The target was a bacterial N-formylglutamate amidohydrolase.

Target sequence: MELILTCEHATNHIPSQYEHLFVDARSVLQGHRGWDPGTLALGRMLQRRFSAVLFRTTVSRLLVEVNRSANHRQLFSQYSRSLDQRDKAAVLQRYYWPYRQRIEEWIEDRVAAALPVLHLSLHSFVPELDGQVRTAELGLLYDPRRPAEKAFCDRWRDALKISRPDLRTRRNYPYLGRSDGLTTALRQRFPDPYYIGIEVEVNQALVGPASGWQRLKRDLAATLQATLEKS

Starting binder sequence: MKKLTAEELKAKVEKYAKLLAEAVAIAAANGVDIMKEDDEDWDLDNILEGPPEARLRRLIFIYFIQNTMYQYKYNRAIAAQ

Structure prediction before any mutation:
Amino acid sequence: MELILTCEHATNHIPSQYEHLFVDARSVLQGHRGWDPGTLALGRMLQRRFSAVLFRTTVSRLLVEVNRSANHRQLFSQYSRSLDQRDKAAVLQRYYWPYRQRIEEWIEDRVAAALPVLHLSLHSFVPELDGQVRTAELGLLYDPRRPAEKAFCDRWRDALKISRPDLRTRRNYPYLGRSDGLTTALRQRFPDPYYIGIEVEVNQALVGPASGWQRLKRDLAATLQATLEKS
Amino acid sequence: MKKLTAEELKAKVEKYAKLLAEAVAIAAANGVDIMKEDDEDWDLDNILEGPPEARLRRLIFIYFIQNTMYQYKYNRAIAAQ
């Protein structure tokens, strides 16, 4: 099974030519609306552990959202939608299409060779949003209508229960795995079981200066390895 | 799955460039502001709902996106030659 890692919200960086769009939004960029803290560090550790390919974004989701379909009205955020068509085209040509297309081609080449692909899309979420407290530490987001995807998530969750019984790992939390996003777009092109697309969501309460983050990353890698070996 | 050739990709770029130009011209002829934000959330399930000017803006957006996608694919295809 060929492993691909992606970080759609790896950074809150805004290129200098677009900084003027964000002069009143610097605190927003630093928060959860601008990026997913911890995901690139997790991605790089998994990349090293499994010798996997890693694709990561180089600009904030607030400039352009690569985890949305290209025809989605929120492709450009409230801060970037004022760009004219020429600048929007430049943003899409530089940041959106290369990210989506290169990932899609990498997967297509392996699936065409009958090599099954496991795709982990790495994300993190805030512990409280709009008054709703989110108590689970981990989420595995998948499409329940895809049996191999479901079976993989079930085995990984079981391995996590053994290794980290102190953590709550939920399926399709805090979002539905079949909602619009990169994994959903790829599922439409590539059949189960040749493409297994899973969004991994980490509660941001576990990320940052807390002493448990390095252990959590190692435990995610170890349980992932155990799950791959049972396959 | 059949990949498009560079020639087929160029034809797609030209098709959506023409559709985009035609839709923008219609908007201009009717005083429709193509930069105005849509008042409602929309997707492919409700793209045809609402007033004609909103629907025209959505079509312009779709043609723009398709043109940029095929332009990127075409640029990749000719760089590989």

Nothing was measured at the bench: all structures and effects on binding are computed predictions.

In round 1, M69→I in the binder's second helix was predicted to diminish binding. Neither version could be placed reliably on the target, so no contact explained the difference, and the starting design was kept.

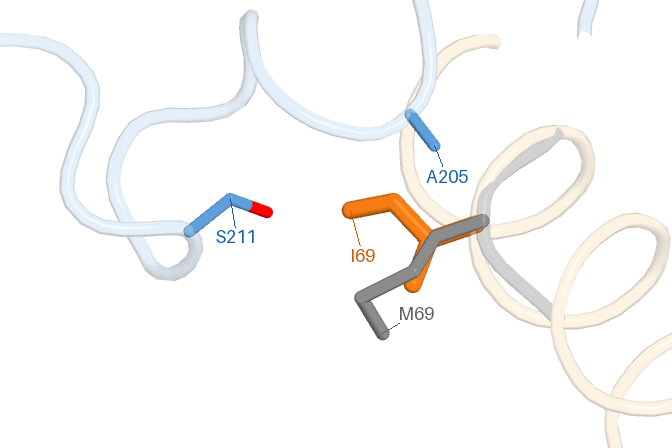
M69→I with target A205 and S211, the old binder laid onto the new pose (old side chain gray, new one orange, target residues blue). The close-ups each come from a single predicted structure, whose polar contacts are dashed; the discussion ignores those that don't recur across predictions.

Round 2 tried N75→V, farther along the same helix, which underperformed in silico. A polar amide gave way to a branched hydrophobic group, but the binding mode was uncertain with either, leaving the cause unknown. N75 stayed.

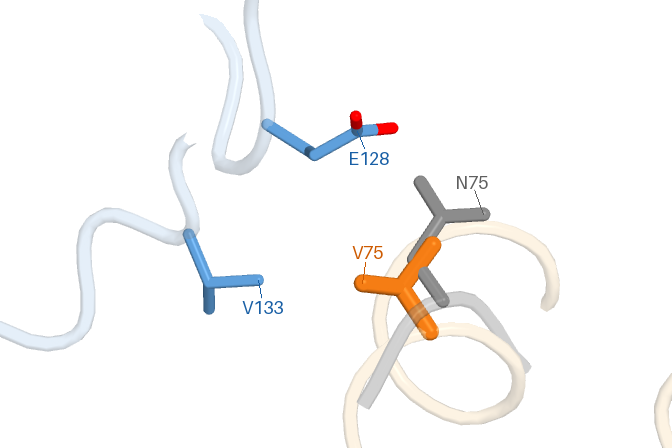
N75→V with target E128 and V133, the old binder laid onto the new pose.

The loop substitution I34→R, in round 3, was predicted to improve binding. The binder now took up a well-defined position, with its R34 hydrogen bonded to target Q85. Arginine's long side chain ends in hydrogen bond donors that isoleucine lacks, which may have helped to locate the loop. This became the best design so far.

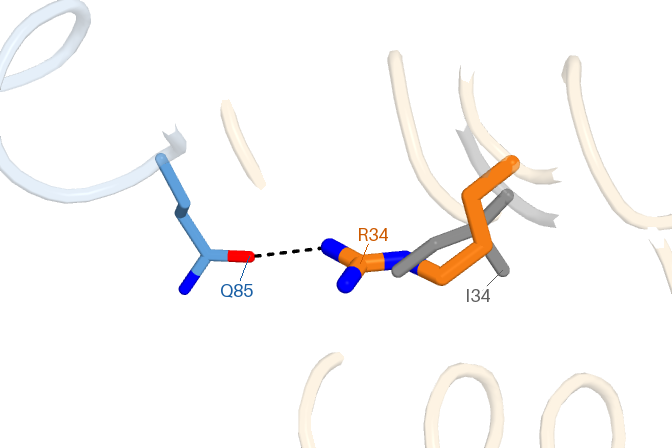
I34→R with target Q85.

In round 4, T68→M in the second helix was predicted to impair binding severely. Threonine had rested against target A89 and L92, with a hydrogen bond to W97 and a backbone hydrogen bond to Q93. With methionine, the binder had no reliable placement. The site probably suited a compact side chain able to both pack and hydrogen bond, and T68 was retained.

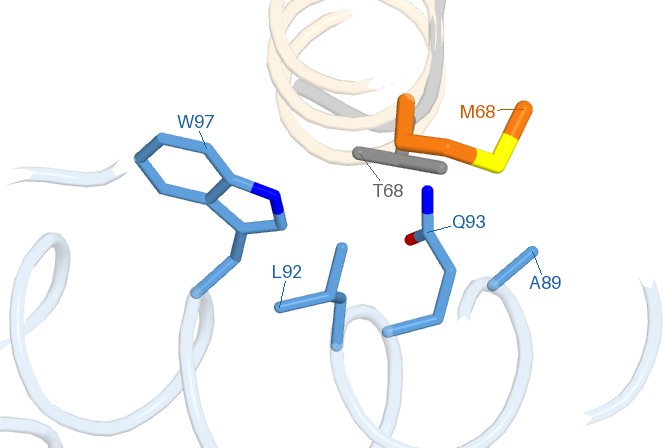
T68→M with target A89, L92, Q93 and W97.

Round 5 brought Y72→M, one helical turn away, and it was predicted to be strongly deleterious. The tyrosine had lain against target W97, P98 and Q101, whereas the variant gave no convincing complex. A flexible methionine presumably could not replace a broad, rigid ring against tryptophan and proline. It was discarded.

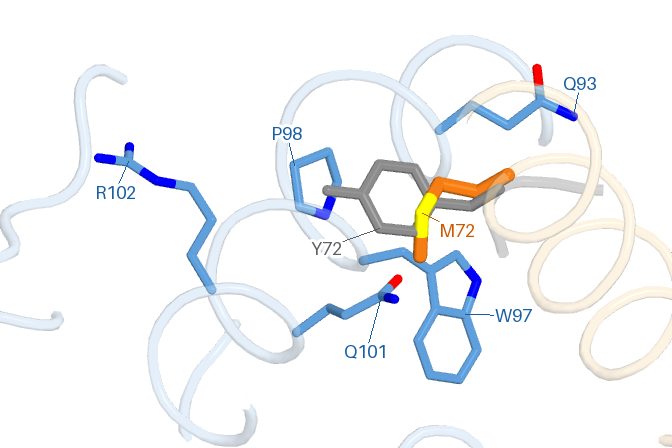
Y72→M with target Q93, W97, P98, Q101 and R102.

R76→D, a charge reversal in the second helix, was predicted to diminish binding in round 6. Arginine had formed a salt bridge with target E105, and with aspartate the binder's position became uncertain. A negative charge facing that glutamate may have been repelled, and R76 was kept.

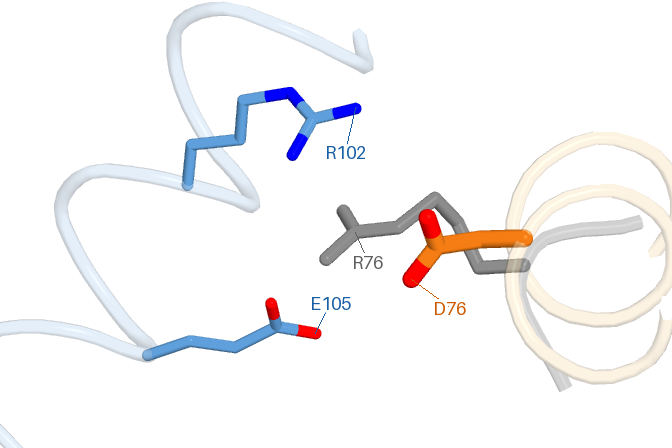
R76→D with target R102 and E105.

In round 7, F64→S underperformed by a wide margin in silico. From the second helix, phenylalanine had covered target Q85, K88, A89 and L92, a helical patch offering aliphatic carbons to its ring. Small, polar serine probably left that surface bare, and no dependable binding mode remained. F64 stayed.

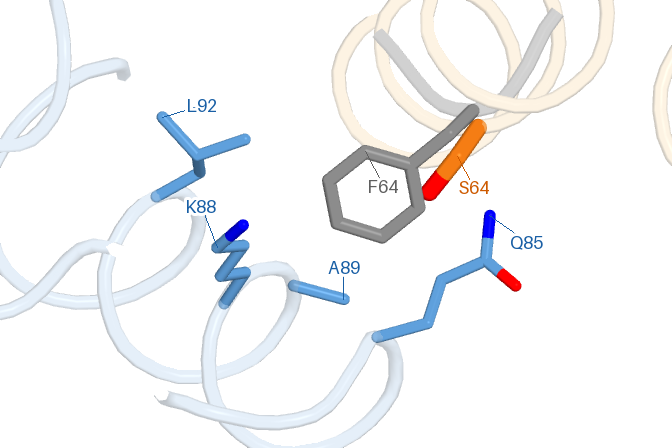
F64→S with target Q85, K88, A89 and L92.

Round 8 tested Y72→V, which was predicted to impair binding. The complex again became ill-defined. Valine is hydrophobic, but was probably too short to span target W97, P98 and Q101 as tyrosine had, and it was not adopted.

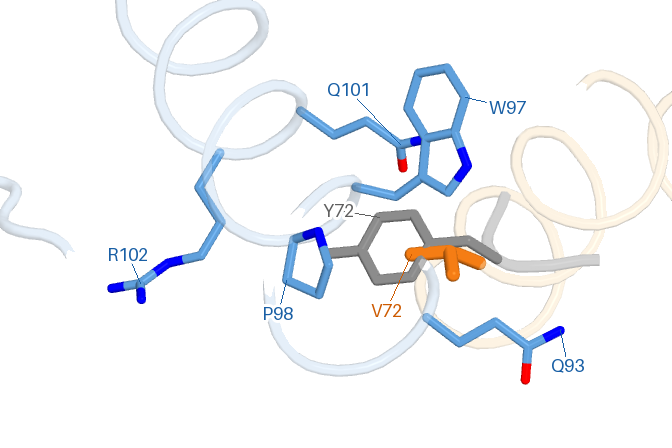
Y72→V with target Q93, W97, P98, Q101 and R102.

L44→A, in a binder loop, was predicted to be beneficial in round 9. Neither leucine nor alanine touched the target consistently, so the contacts did not explain the gain. The substitution joined R34 in the best design so far.

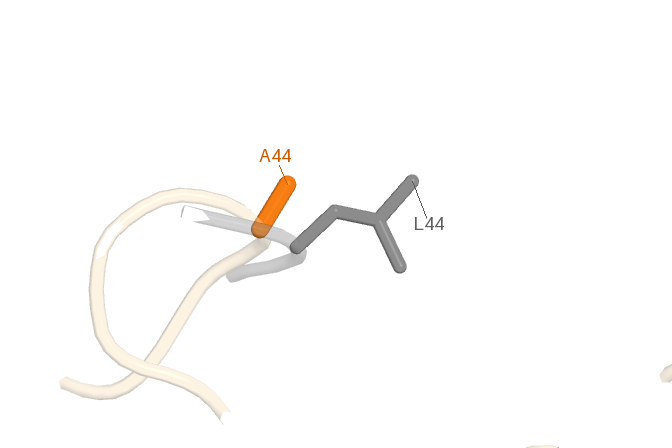
L44→A, with no target residue close enough to be drawn.

In round 10, F61→W in the second helix was predicted to boost binding greatly. Phenylalanine had contacted target N71 and L75. Tryptophan kept N71, exchanged L75 for target R73 and F76, and added a hydrogen bond to the backbone of target A70. The indole's larger face and its NH donor, which phenylalanine lacks, likely both suited this mostly loop region. W61 was carried forward with R34 and A44.

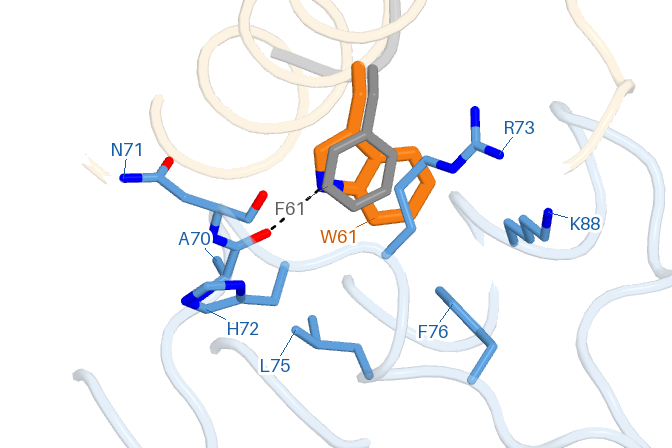
F61→W with target A70, N71, R73, L75 and F76.

Round 11 changed the neighboring residue with I62→F, which was predicted to be neutral. Isoleucine had only grazed target N71, and phenylalanine found no lasting partner, although binder W61 gained a contact with target K88. Position 62 seemed too peripheral for a ring to help, and I62 remained.

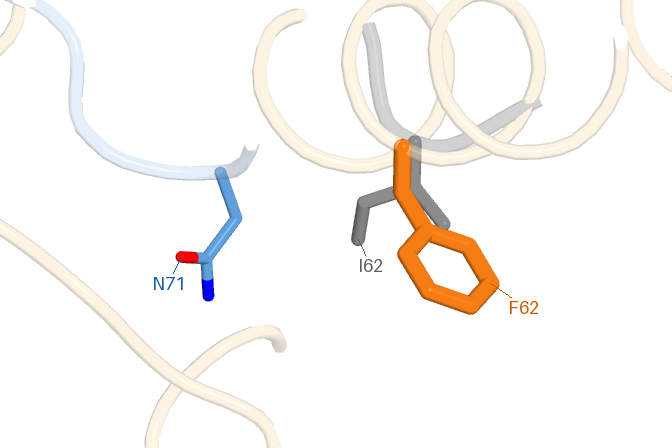
I62→F with target N71.

The loop substitution D41→Y left predicted binding essentially unchanged in round 12. Aspartate had brushed target Q74, while tyrosine made no persistent contact. Nearby, binder D39 gained a salt bridge to target R73, and binder W42 packed against that arginine and hydrogen bonded to the backbone of target N71. Binder W61, however, lost its contact with N71. These shifts brought no apparent net benefit, and D41 was kept.

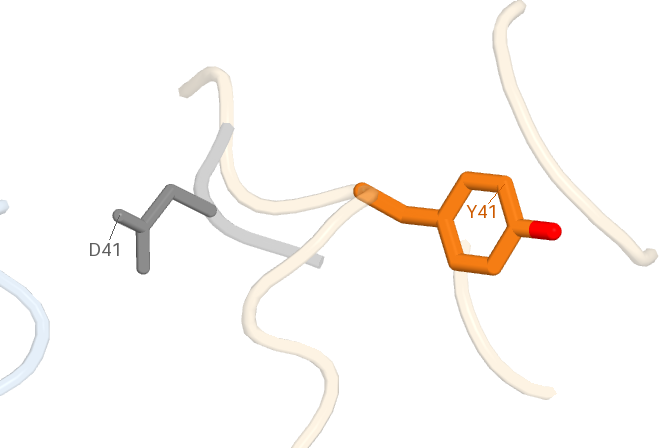
D41→Y, the old binder laid onto the new pose, with no target residue close enough to be drawn.

In round 13, L20→F in the first helix performed about as well in silico as the best design so far. Phenylalanine packed against target Q85, which leucine had scarcely reached. Extra hydrophobic contact with a polar side chain may have been worth little, and the substitution was left out.

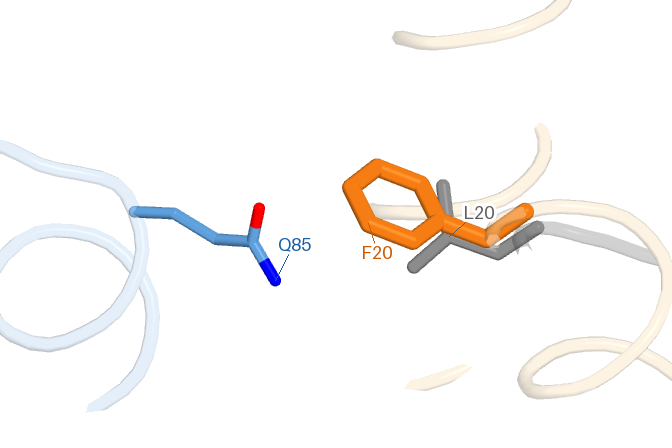
L20→F with target Q85.

Round 14 introduced F64→N, and binding was predicted to diminish sharply. In place of the ring's packing against target Q85, K88, A89 and L92, there was no trustworthy arrangement at all. Asparagine is larger than serine but also polar, so both results suggested a need for a substantial nonpolar surface here. F64 was retained.

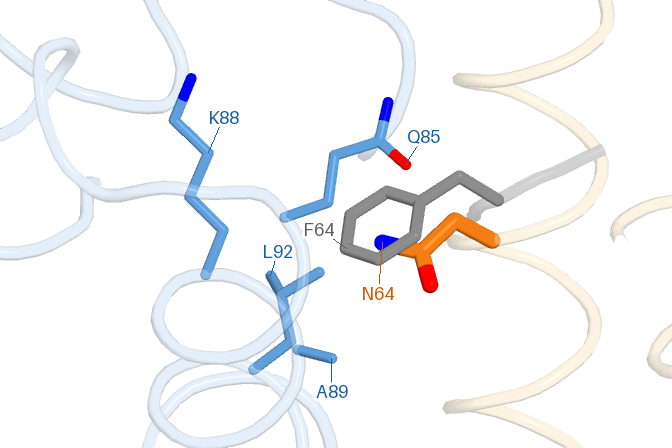
F64→N with target Q85, K88, A89 and L92.

Y72→Q, in round 15, was predicted to be highly deleterious. Glutamine still touched target W97, P98 and Q101, while binder W61 gained contact with target K88 and binder M69 a backbone hydrogen bond to target Q101. The contacts alone therefore did not explain the loss. A flexible amide may have packed less well than a ring against the same partners, and Y72 stayed.

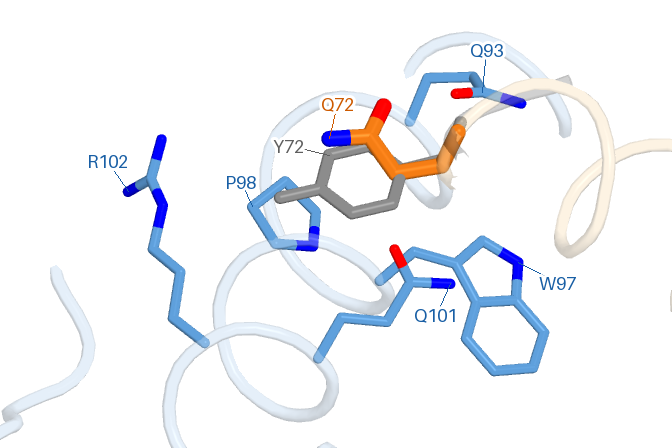
Y72→Q with target Q93, W97, P98, Q101 and R102.

In round 16, Y72→H underperformed in silico, though less severely than glutamine had. Histidine preserved the packing against target W97, P98 and Q101 and added a hydrogen bond to Q101. That bond apparently did not compensate for a smaller, more polar ring, so tyrosine was kept.

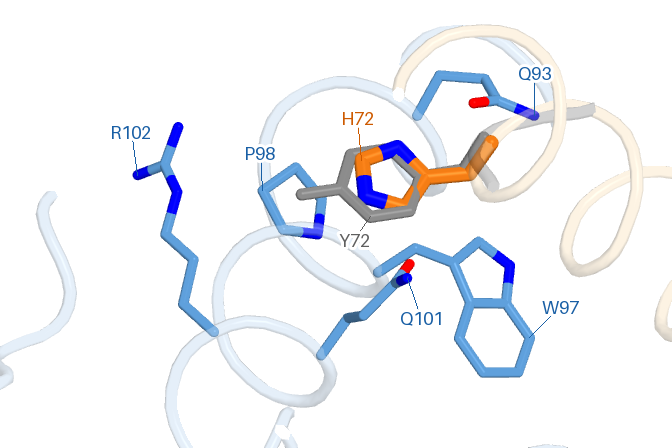
Y72→H with target Q93, W97, P98, Q101 and R102.

Round 17 tried R76→A, which was predicted to be neutral. Arginine had paired with target E105 but also lay near the like charge of target R102, whereas alanine engaged neither. The attraction and repulsion may have roughly canceled, suggesting that aspartate's earlier penalty arose from something beyond the lost salt bridge. R76 remained.

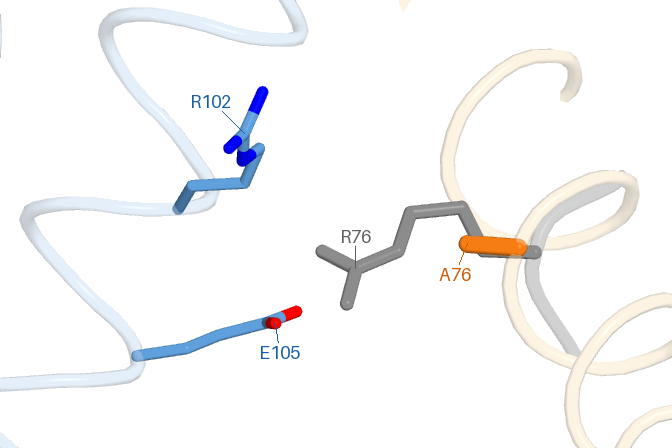
R76→A with target R102 and E105.

The best design overall carried I34→R/L44→A/F61→W. It far outperformed the starting design in silico and had a confidently modeled interface.

Final binder sequence: MKKLTAEELKAKVEKYAKLLAEAVAIAAANGVDRMKEDDEDWDADNILEGPPEARLRRLIWIYFIQNTMYQYKYNRAIAAQ

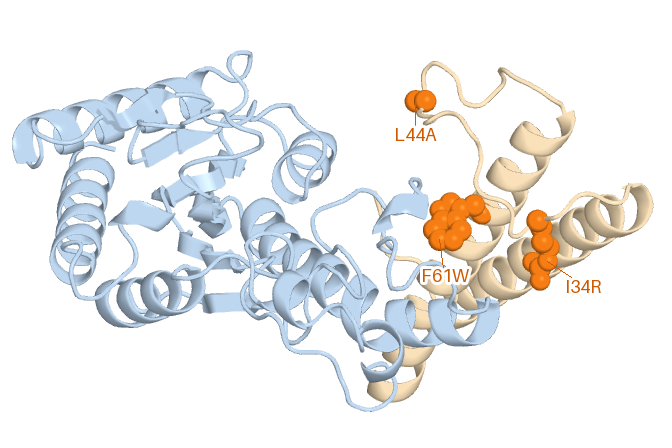
The whole final complex, with the target pale blue, the binder pale orange and the side chains that differ from the start as orange spheres.

The predictions favored a binder that laid one face of its second helix along the target, with positions 61, 64, 68 and 72 carrying the interface. At 61 they preferred tryptophan, a large ring able to hydrogen bond to the backbone of target A70. Position 64 called for a bulky hydrophobic group such as phenylalanine against target Q85, K88, A89 and L92. Position 68 suited a compact, hydrogen-bonding threonine beside target W97, and at 72 tyrosine surpassed every alternative tried against target W97, P98 and Q101. Binder I65, M69 and Q71 added packing along this face. In the binder's loops, the predictions favored arginine at 34, reaching target Q85, and alanine at 44, for reasons the contacts did not reveal.

The changes to avoid, by these predictions, were smaller polar residues at binder position 64, methionine at 68, smaller or nonaromatic replacements at 72, and aspartate at 76. Aromatic rings at 20, 41 and 62 offered no expected gain, and the salt bridge from 76 appeared dispensable.